Nanobody design against a euryarchaeal CBS domain-containing protein

The target was a CBS domain-containing protein from Euryarchaeota, possibly one domain of a longer chain. The binding site spanned several strands and the neighbouring loops and helices.

Target sequence: MQKDYREVLGKFYETKIKEIMEKRPWDIPHLKQDAEINDVIASLRDKHHVWIVNSEESEKLVGVITEKDILGIFAHPEDFGYKPSPKAIPSLYHGTAGNAESVMTKKVITCNLEATVKDVVTTMTKYDVRRLPVIDENEKILGEVTLMDLINKFMSVAYQYGKRV

Starting binder, a 122-residue nanobody (VHH): QVQLVESGGGLVQAGGSLRLSCAASGSISGIKSMGWYRQAPGKQRELVAVITRSGGTYYADSVEGRSTISSDNAKNTVYLQLSSLKPEDTAVYYCNAATYGDIRILGAPQYWGQGTQVTVSS

This is the structural model for those sequences.
């Protein structure tokens, strides 16, 4: 490995997310917020997450559901004892996890196309997330950037730097 | 609550120039960027230019090299100078103020003005 990554990192950090998005595969998992819970569960069979969009405003991002969120809805009520349900936690057993809206996380950290790789890496580290949705000024989802996308970009930059040396 | 008041729109001949102004008032302490968007009839609204509180600027490719965004922080006013105007620049221009930059929590507030018409005649 090369001793000094600072030149590679400089180039990597200044890359705009729009450059990464131009090379991104076209398959972005998403469902409408009124999607039935069975469709949500089915979508997560081979995905780690699904973006949730507004049912009435096409492609406006309103939330995300991860495989971790699905674990919460599988929980048996007896694991909470005889206590009242804490804070209306959605549950398949009680029928309160009926659709995507009922189980989704609404506080979603996002970026736009003008964000840099430096901004995205900083954000992923700060919030302990490995993906960010890419949205426009109206919160319409345009795609996503993942840690794998960043890894692939970093390797591309490092390869180009190595050939020039 | 933030109010945005635009001015400076109008009719101009191709090749001419205009300066748009947007004055912000109200609860403006949380504003991190201000900018201009435009919407031509039958088209989606598109970014024109943005300026951050620290002075960083962004320009859409369609106006790069013939537009300048600037701010007067003492007056909470943002200006967009457009030159070498083309008929394709005809649109309603909207002032925008956002409480976020390129990273945001979903639903973070932004504010829009009522728009000012710019018409470029050939």
């Amino acid at each position: 490995m090369q001793k000094d990554y600072r030149e590679v990192l400089g180039k990597f950090y200044e890359t705009k997310i729009k450059e990464i998005m131009e090379k991104r595969p076209w398959d972005i998992p998403h469902l409408k917020q009124d999607a039935e819970i069975n469709d949500v569960i089915a979508s997560l069979r081979d995905k780690h997450h699904v973006w949730i969009v507004n049912s009435e405003e096409s492609e406006k991002l309103v939330g995300v559901i991860t495989e971790k969120d699905i674990l919460g809805i599988f929980a048996h009520p007896e694991d909470f004892g005889y206590k009242p349900s804490p804070k209306a936690i959605p549950s398949l057993y009680h029928g309160t996890a009926g659709n995507a809206e009922s189980v989704m996380t609404k506080k979603v950290i996002t970026c736009n196309l003008e964000a840099t790789v430096k901004d995205v890496v900083t954000t992923m580290t700060k919030y302990d997330v490995r993906r960010l949705p890419v949205i426009d000024e109206n919160e319409k989802i345009l795609g996503e950037v993942t840690l794998m996308d960043l890894i692939n970009k970093f390797m591309s930059v490092a390869y180009q730097y190595g050939k020039r040396v | 609550q933030v109010q945005l008041v635009e001015s400076g729109g109008g009719l101009v001949q191709a090749g001419g120039s205009l300066r748009l102004s947007c004055a912000a008032s109200g609860s403006i302490s949380g504003i991190k960027s201000m900018g201009w968007y435009r919407q031509a009839p039958g088209k989606q609204r598109e970014l024109v230019a943005v300026i951050t509180r620290s002075g960083g600027t962004y320009y859409a490719d369609s106006v790069e090299g013939r537009s300048t965004i600037s701010s007067d922080n003492a007056k909470n006013t943002v200006y967009l100078q457009l030159s070498s105007l083309k008929p394709e620049d005809t649109a309603v221009y909207y002032c925008n103020a956002a409480t976020y930059g390129d990273i945001r929590i979903l639903g973070a507030p932004q504010y829009w003005g009522q728009g000012t018409q710019v018409t470029v005649s050939s």

All structures, and the direction of every change in binding, were computed predictions that no measurement confirmed. Residues were numbered sequentially along each chain, without an antibody numbering scheme. Each trial made one swap in the running best, which at first was the starting binder.

1. L106A was predicted to be unfavorable for binding. In CDR3, L106 had rested against target L61, V62, V108, T110 and E139, its backbone hydrogen-bonded to that of V108. The variant could not be placed reliably on the target. Alanine probably left too much of this largely nonpolar patch uncovered, and the swap was dropped.

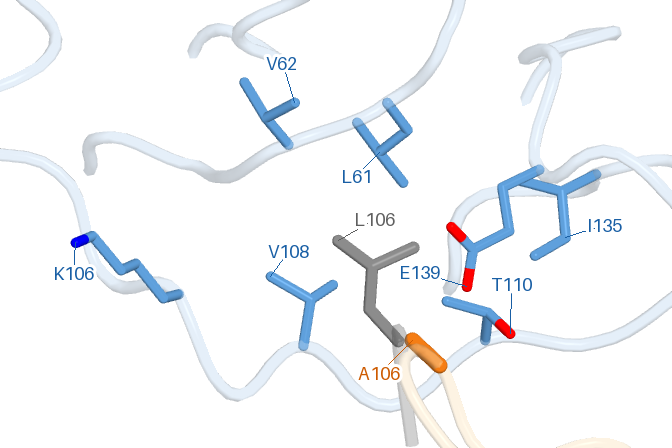
L106A overlaid on the earlier pose, with the old side chain in gray, the new one in orange and target residues, including L61, V62 and V108, in blue. The close-ups each come from a single predicted structure, whose polar contacts are dashed; the discussion ignores those that don't recur across predictions.

2. Under Q110Y, the modelled interface became weaker. Binder Q110, late in CDR3, had hydrogen-bonded to the backbone of target E137. No dependable pose emerged with tyrosine, whose bulky ring may have been unable to reproduce the amide's bond. Glutamine stayed.

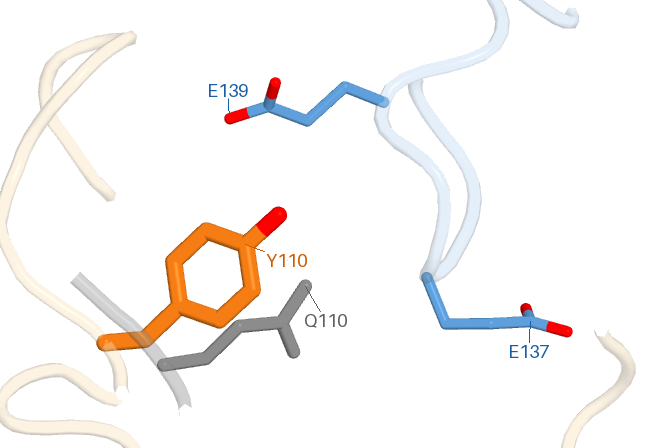
Q110Y beside target E137 and E139.

3. For L106G, predicted affinity went down. The swap removed the whole side chain that had covered target L61, V62 and V108, and the binder's placement became uncertain. Glycine could in principle still make the backbone bond, so lost packing or a floppier loop was the likelier cause. The running best was unchanged.

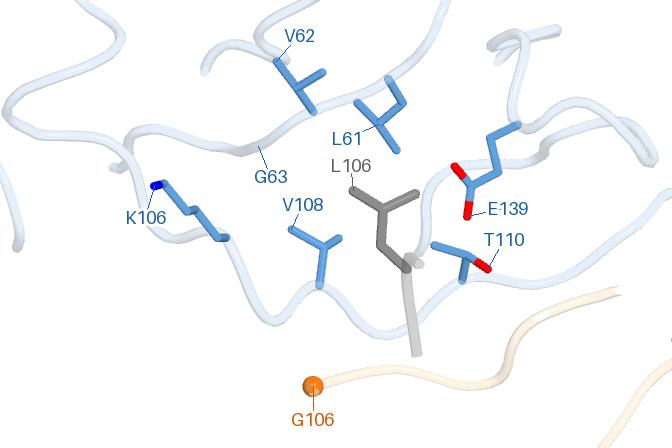
L106G overlaid on the earlier pose, near target L61, V62, V108 and T110.

4. With A108V, the prediction was that binding would be compromised. Binder A108 in CDR3 had only grazed target E139, and the variant had no convincing pose, so the contacts did not explain the loss. Alanine was retained.

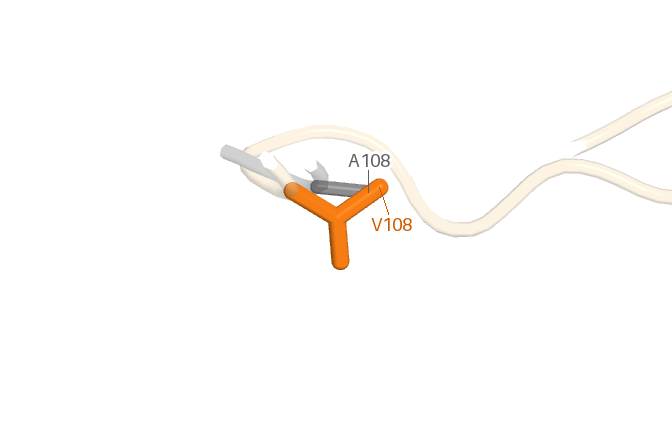
A108V overlaid on the earlier pose, with no target residue near enough to draw.

5. In the case of R104M, computed binding suffered. R104 in CDR3 had formed a salt bridge with target E139, lain against I135 and E139, and made backbone hydrogen bonds with T110. The variant gave no trustworthy complex. Methionine offered a long side chain without a charge, which suggested that the salt bridge mattered. Arginine stayed.

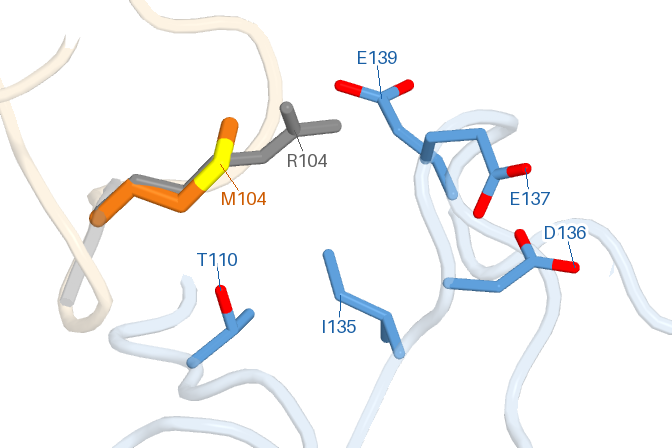
R104M with target T110, I135, E137 and E139.

6. With Y100D, predicted binding went down. Y100 in CDR3 had made only marginal contact with target E137, and the variant's pose was unresolved. Aspartate might have repelled that glutamate, or the ring might have been supporting the binder's own loop. The swap was not kept.

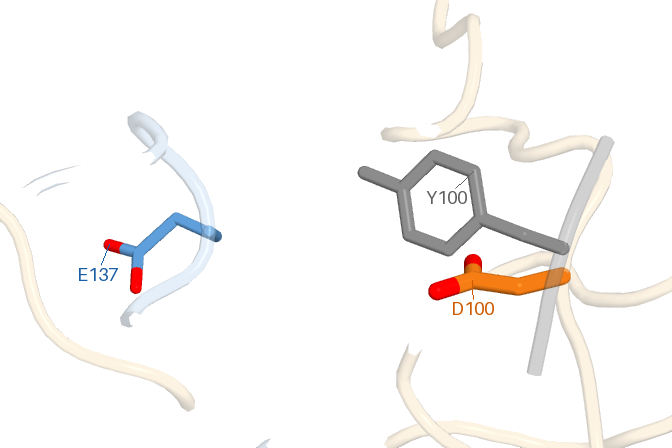
Y100D overlaid on the earlier pose, next to target E137.

7. Y100N was computed to be unfavorable for binding. The tyrosine's light touch on target E137 again gave way to an uncertain pose. Because asparagine was neutral, repulsion could not account for both results, and loss of the aromatic ring became the more plausible shared cause. Tyrosine remained.

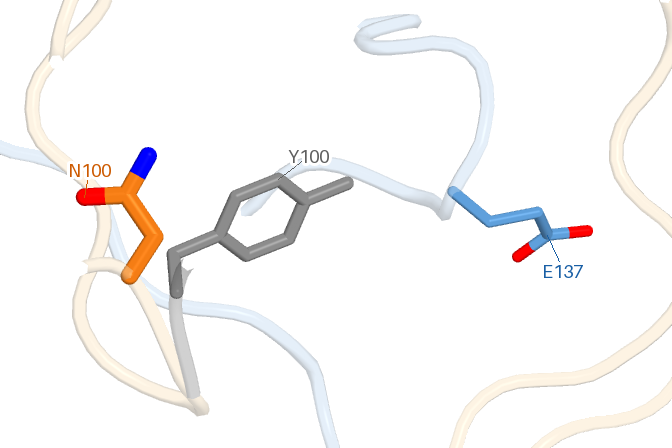
Y100N next to target E137.

8. Under D102F, the predicted interface became stronger. D102 in CDR3 had contacted target N112, E114 and A115, but its negative charge lay close to target D119. Phenylalanine kept that packing and the backbone pairing with N112, while giving up another hydrogen bond to N112. Relief of repulsion, perhaps helped by the ring's broad surface, apparently outweighed the lost bond. D102F entered the running best.

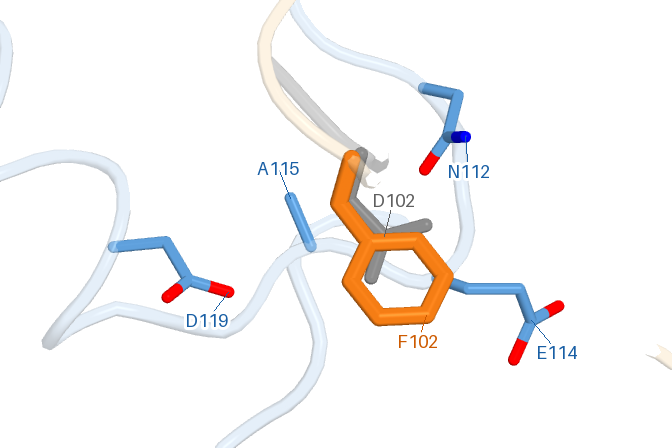
D102F among target N112, E114, A115 and D119.

9. For Y100E, predicted affinity fell sharply. Tyrosine had scarcely reached target E137, and the glutamate variant could not be positioned with confidence. The result again fitted a structural role for the ring, possibly compounded by repulsion from E137, although the contacts alone could not explain so large a loss. The swap was discarded.

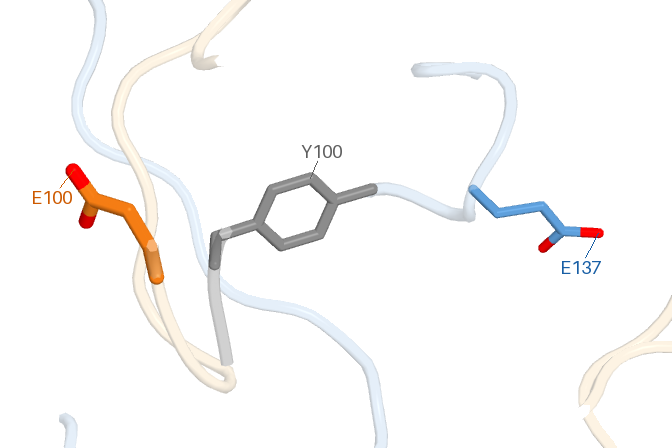
Y100E next to target E137.

10. With L106N, binding was expected to be compromised. A polar amide replaced the leucine that had lain against target L61, V62 and V108, and no reliable pose was found. Asparagine was fairly close to leucine in shape, so the patch seemed to need nonpolar character as well as bulk. Leucine stayed.

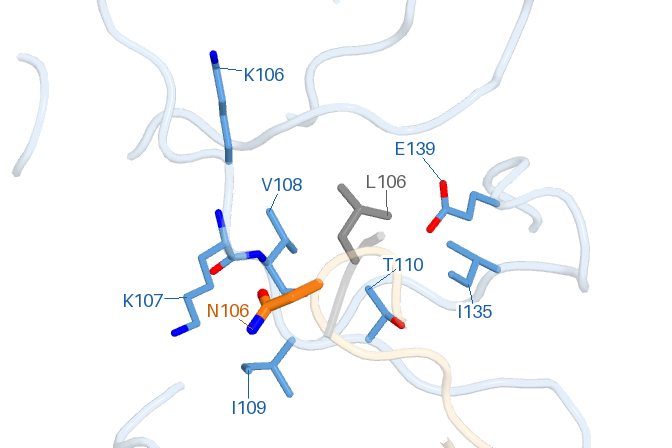
L106N overlaid on the earlier pose, near target V108, T110 and E139.

11. As for Y58R, modelled binding improved. Y58 in CDR2 had simply leaned on target E114. Arginine hydrogen-bonded to the E114 backbone and formed a salt bridge with target D119, while binder Y59 gained a backbone hydrogen bond to target K16. A long, positive side chain appeared to suit this acidic area, where D102F had already removed a negative charge from the binder. The running best became Y58R/D102F.

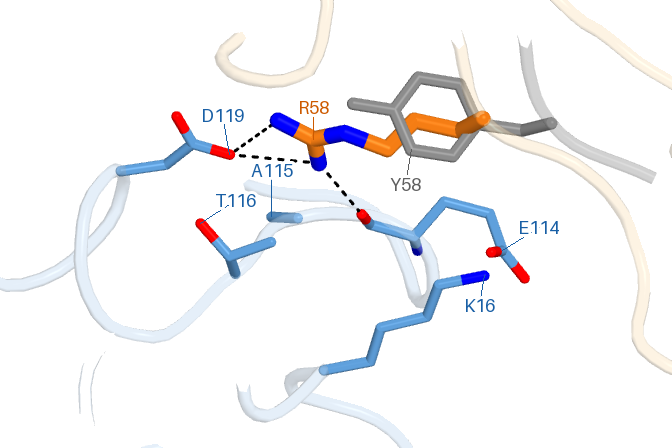
Y58R with target K16, E114 and D119.

12. With L106V, computed binding dropped steeply. In the running best, leucine had contacted target L61, V62, V108 and E139, whereas valine yielded no credible placement. Being nonpolar was evidently not enough, and the shorter, beta-branched side chain probably lacked the reach. The swap was dropped.

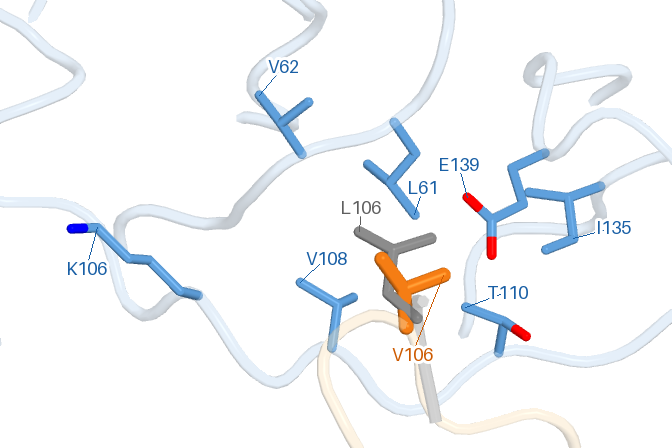
L106V facing target L61, V62, V108 and E139.

13. L106F was predicted to be highly unfavorable for binding. Leucine's fit against target L61, V62 and V108 was replaced by a poorly defined complex. The rigid ring may have been too large, which together with the smaller replacements pointed to a patch selective for shape. Leucine was retained.

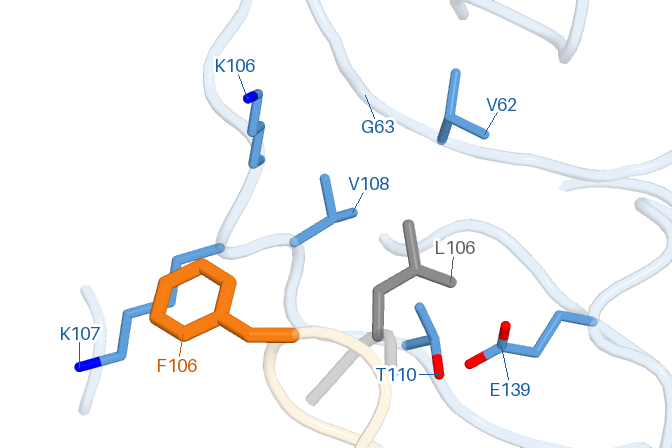
L106F overlaid on the earlier pose, near target V62, V108, T110 and E139.

14. Under L106M, the computed interface became weaker. Methionine preserved the packing against target L61, V62 and V108 and the backbone bond to V108, touching T110 in place of E139. A flexible nonpolar chain of similar size thus held the pose, but presumably filled the space less snugly than the branched leucine. The running best stood.

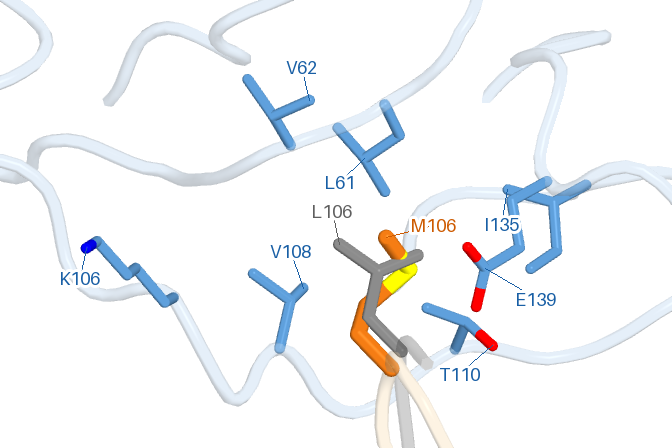
L106M facing target L61, V62, V108 and T110.

15. For G56I, predicted affinity went up. Neither glycine nor isoleucine at this CDR2 position made lasting contact with the target, so the contacts offered no explanation. A stiffer CDR2 near binder R58 was one untested possibility. The swap was carried forward, giving G56I/Y58R/D102F.

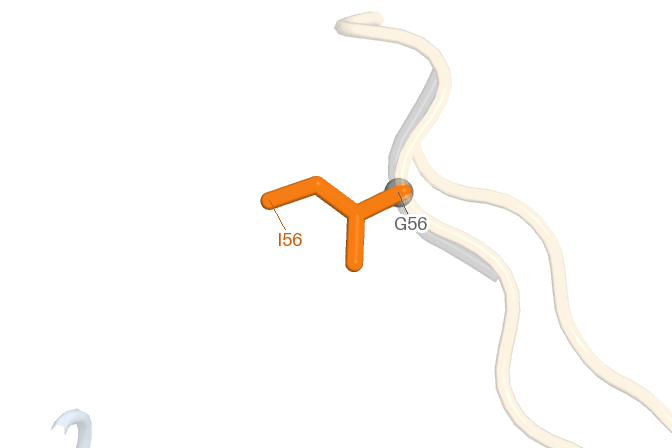
G56I, with no target residue near enough to draw.

16. With G107D, the expectation was that binding would be compromised. The backbone of G107 in CDR3 had hydrogen-bonded to target E139. Aspartate kept that bond but brought a negative charge close to the same glutamate, making repulsion the likely cost. Glycine stayed.

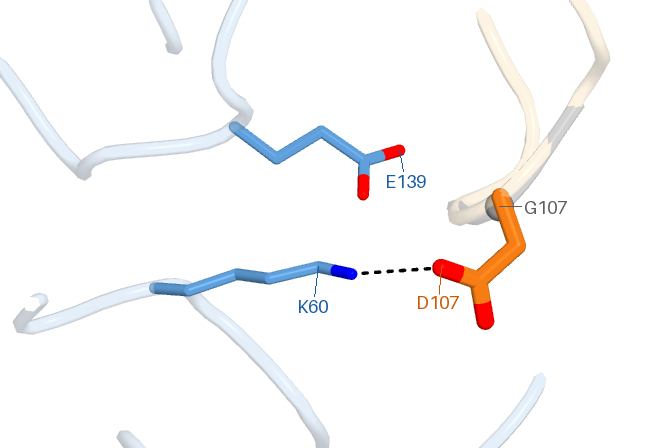
G107D with target K60 and E139.

17. In the case of A108S, predicted binding was essentially unaffected. Serine, like alanine, only brushed target E139. Set beside the valine result, this suggested that the position tolerated small side chains better than a branched one. With no clear gain, the swap was not adopted.

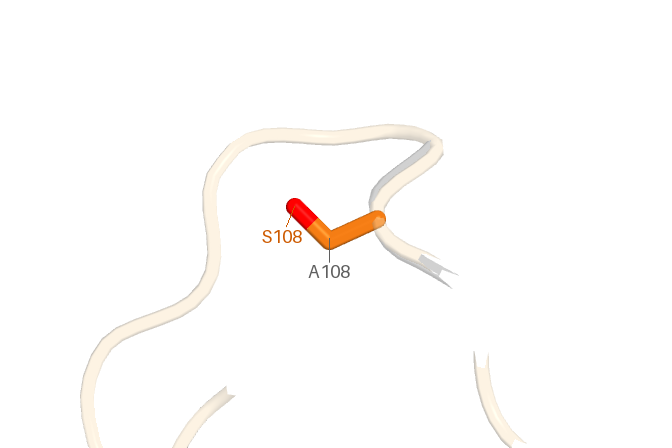
A108S, with no target residue near enough to draw.

The best design overall was G56I/Y58R/D102F. It was predicted to bind far better than the starting binder, and its interface was modelled with confidence.

Final sequence: QVQLVESGGGLVQAGGSLRLSCAASGSISGIKSMGWYRQAPGKQRELVAVITRSGITRYADSVEGRSTISSDNAKNTVYLQLSSLKPEDTAVYYCNAATYGFIRILGAPQYWGQGTQVTVSS

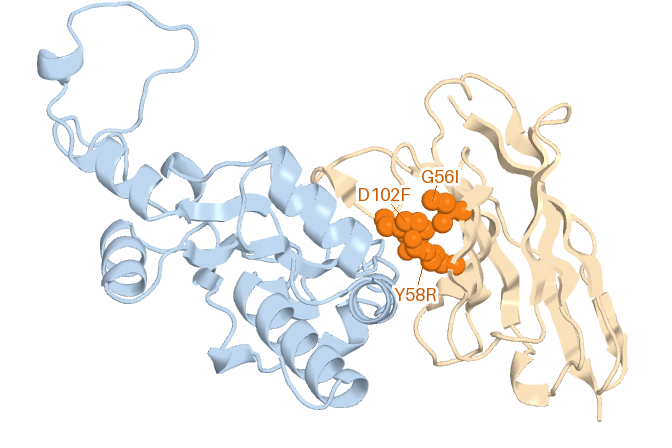
The final complex, with the target in pale blue, the binder in pale orange and the side chains of G56I/Y58R/D102F as orange spheres.

The predictions favored a binder whose CDR3 carried the interface, with positions 102, 104 and 106 pairing backbone to backbone with target N112, T110 and V108. Position 106 called for leucine against target L61, V62 and V108, as every smaller, polar, aromatic or unbranched replacement tried fared worse. Binder I103, against target C111, D119 and T123, and binder I105, against target I109, added packing but were never varied. The same was true of the framework contacts, including the final salt bridge from binder D61 to target K18.

Around that core, the predictions favored side chains suited to an acidic surface: arginine at 104 for target E139, arginine at 58 for target D119, and uncharged phenylalanine over aspartate at 102. They also favored glutamine at 110 for the backbone of target E137, and tyrosine at 100, isoleucine at 56 and a small residue at 108, although these last three made little or no contact. The changes to avoid were acidic side chains at binder positions 100, 102 and 107, loss of the charge at 104, and a poorer fit in place of leucine at 106.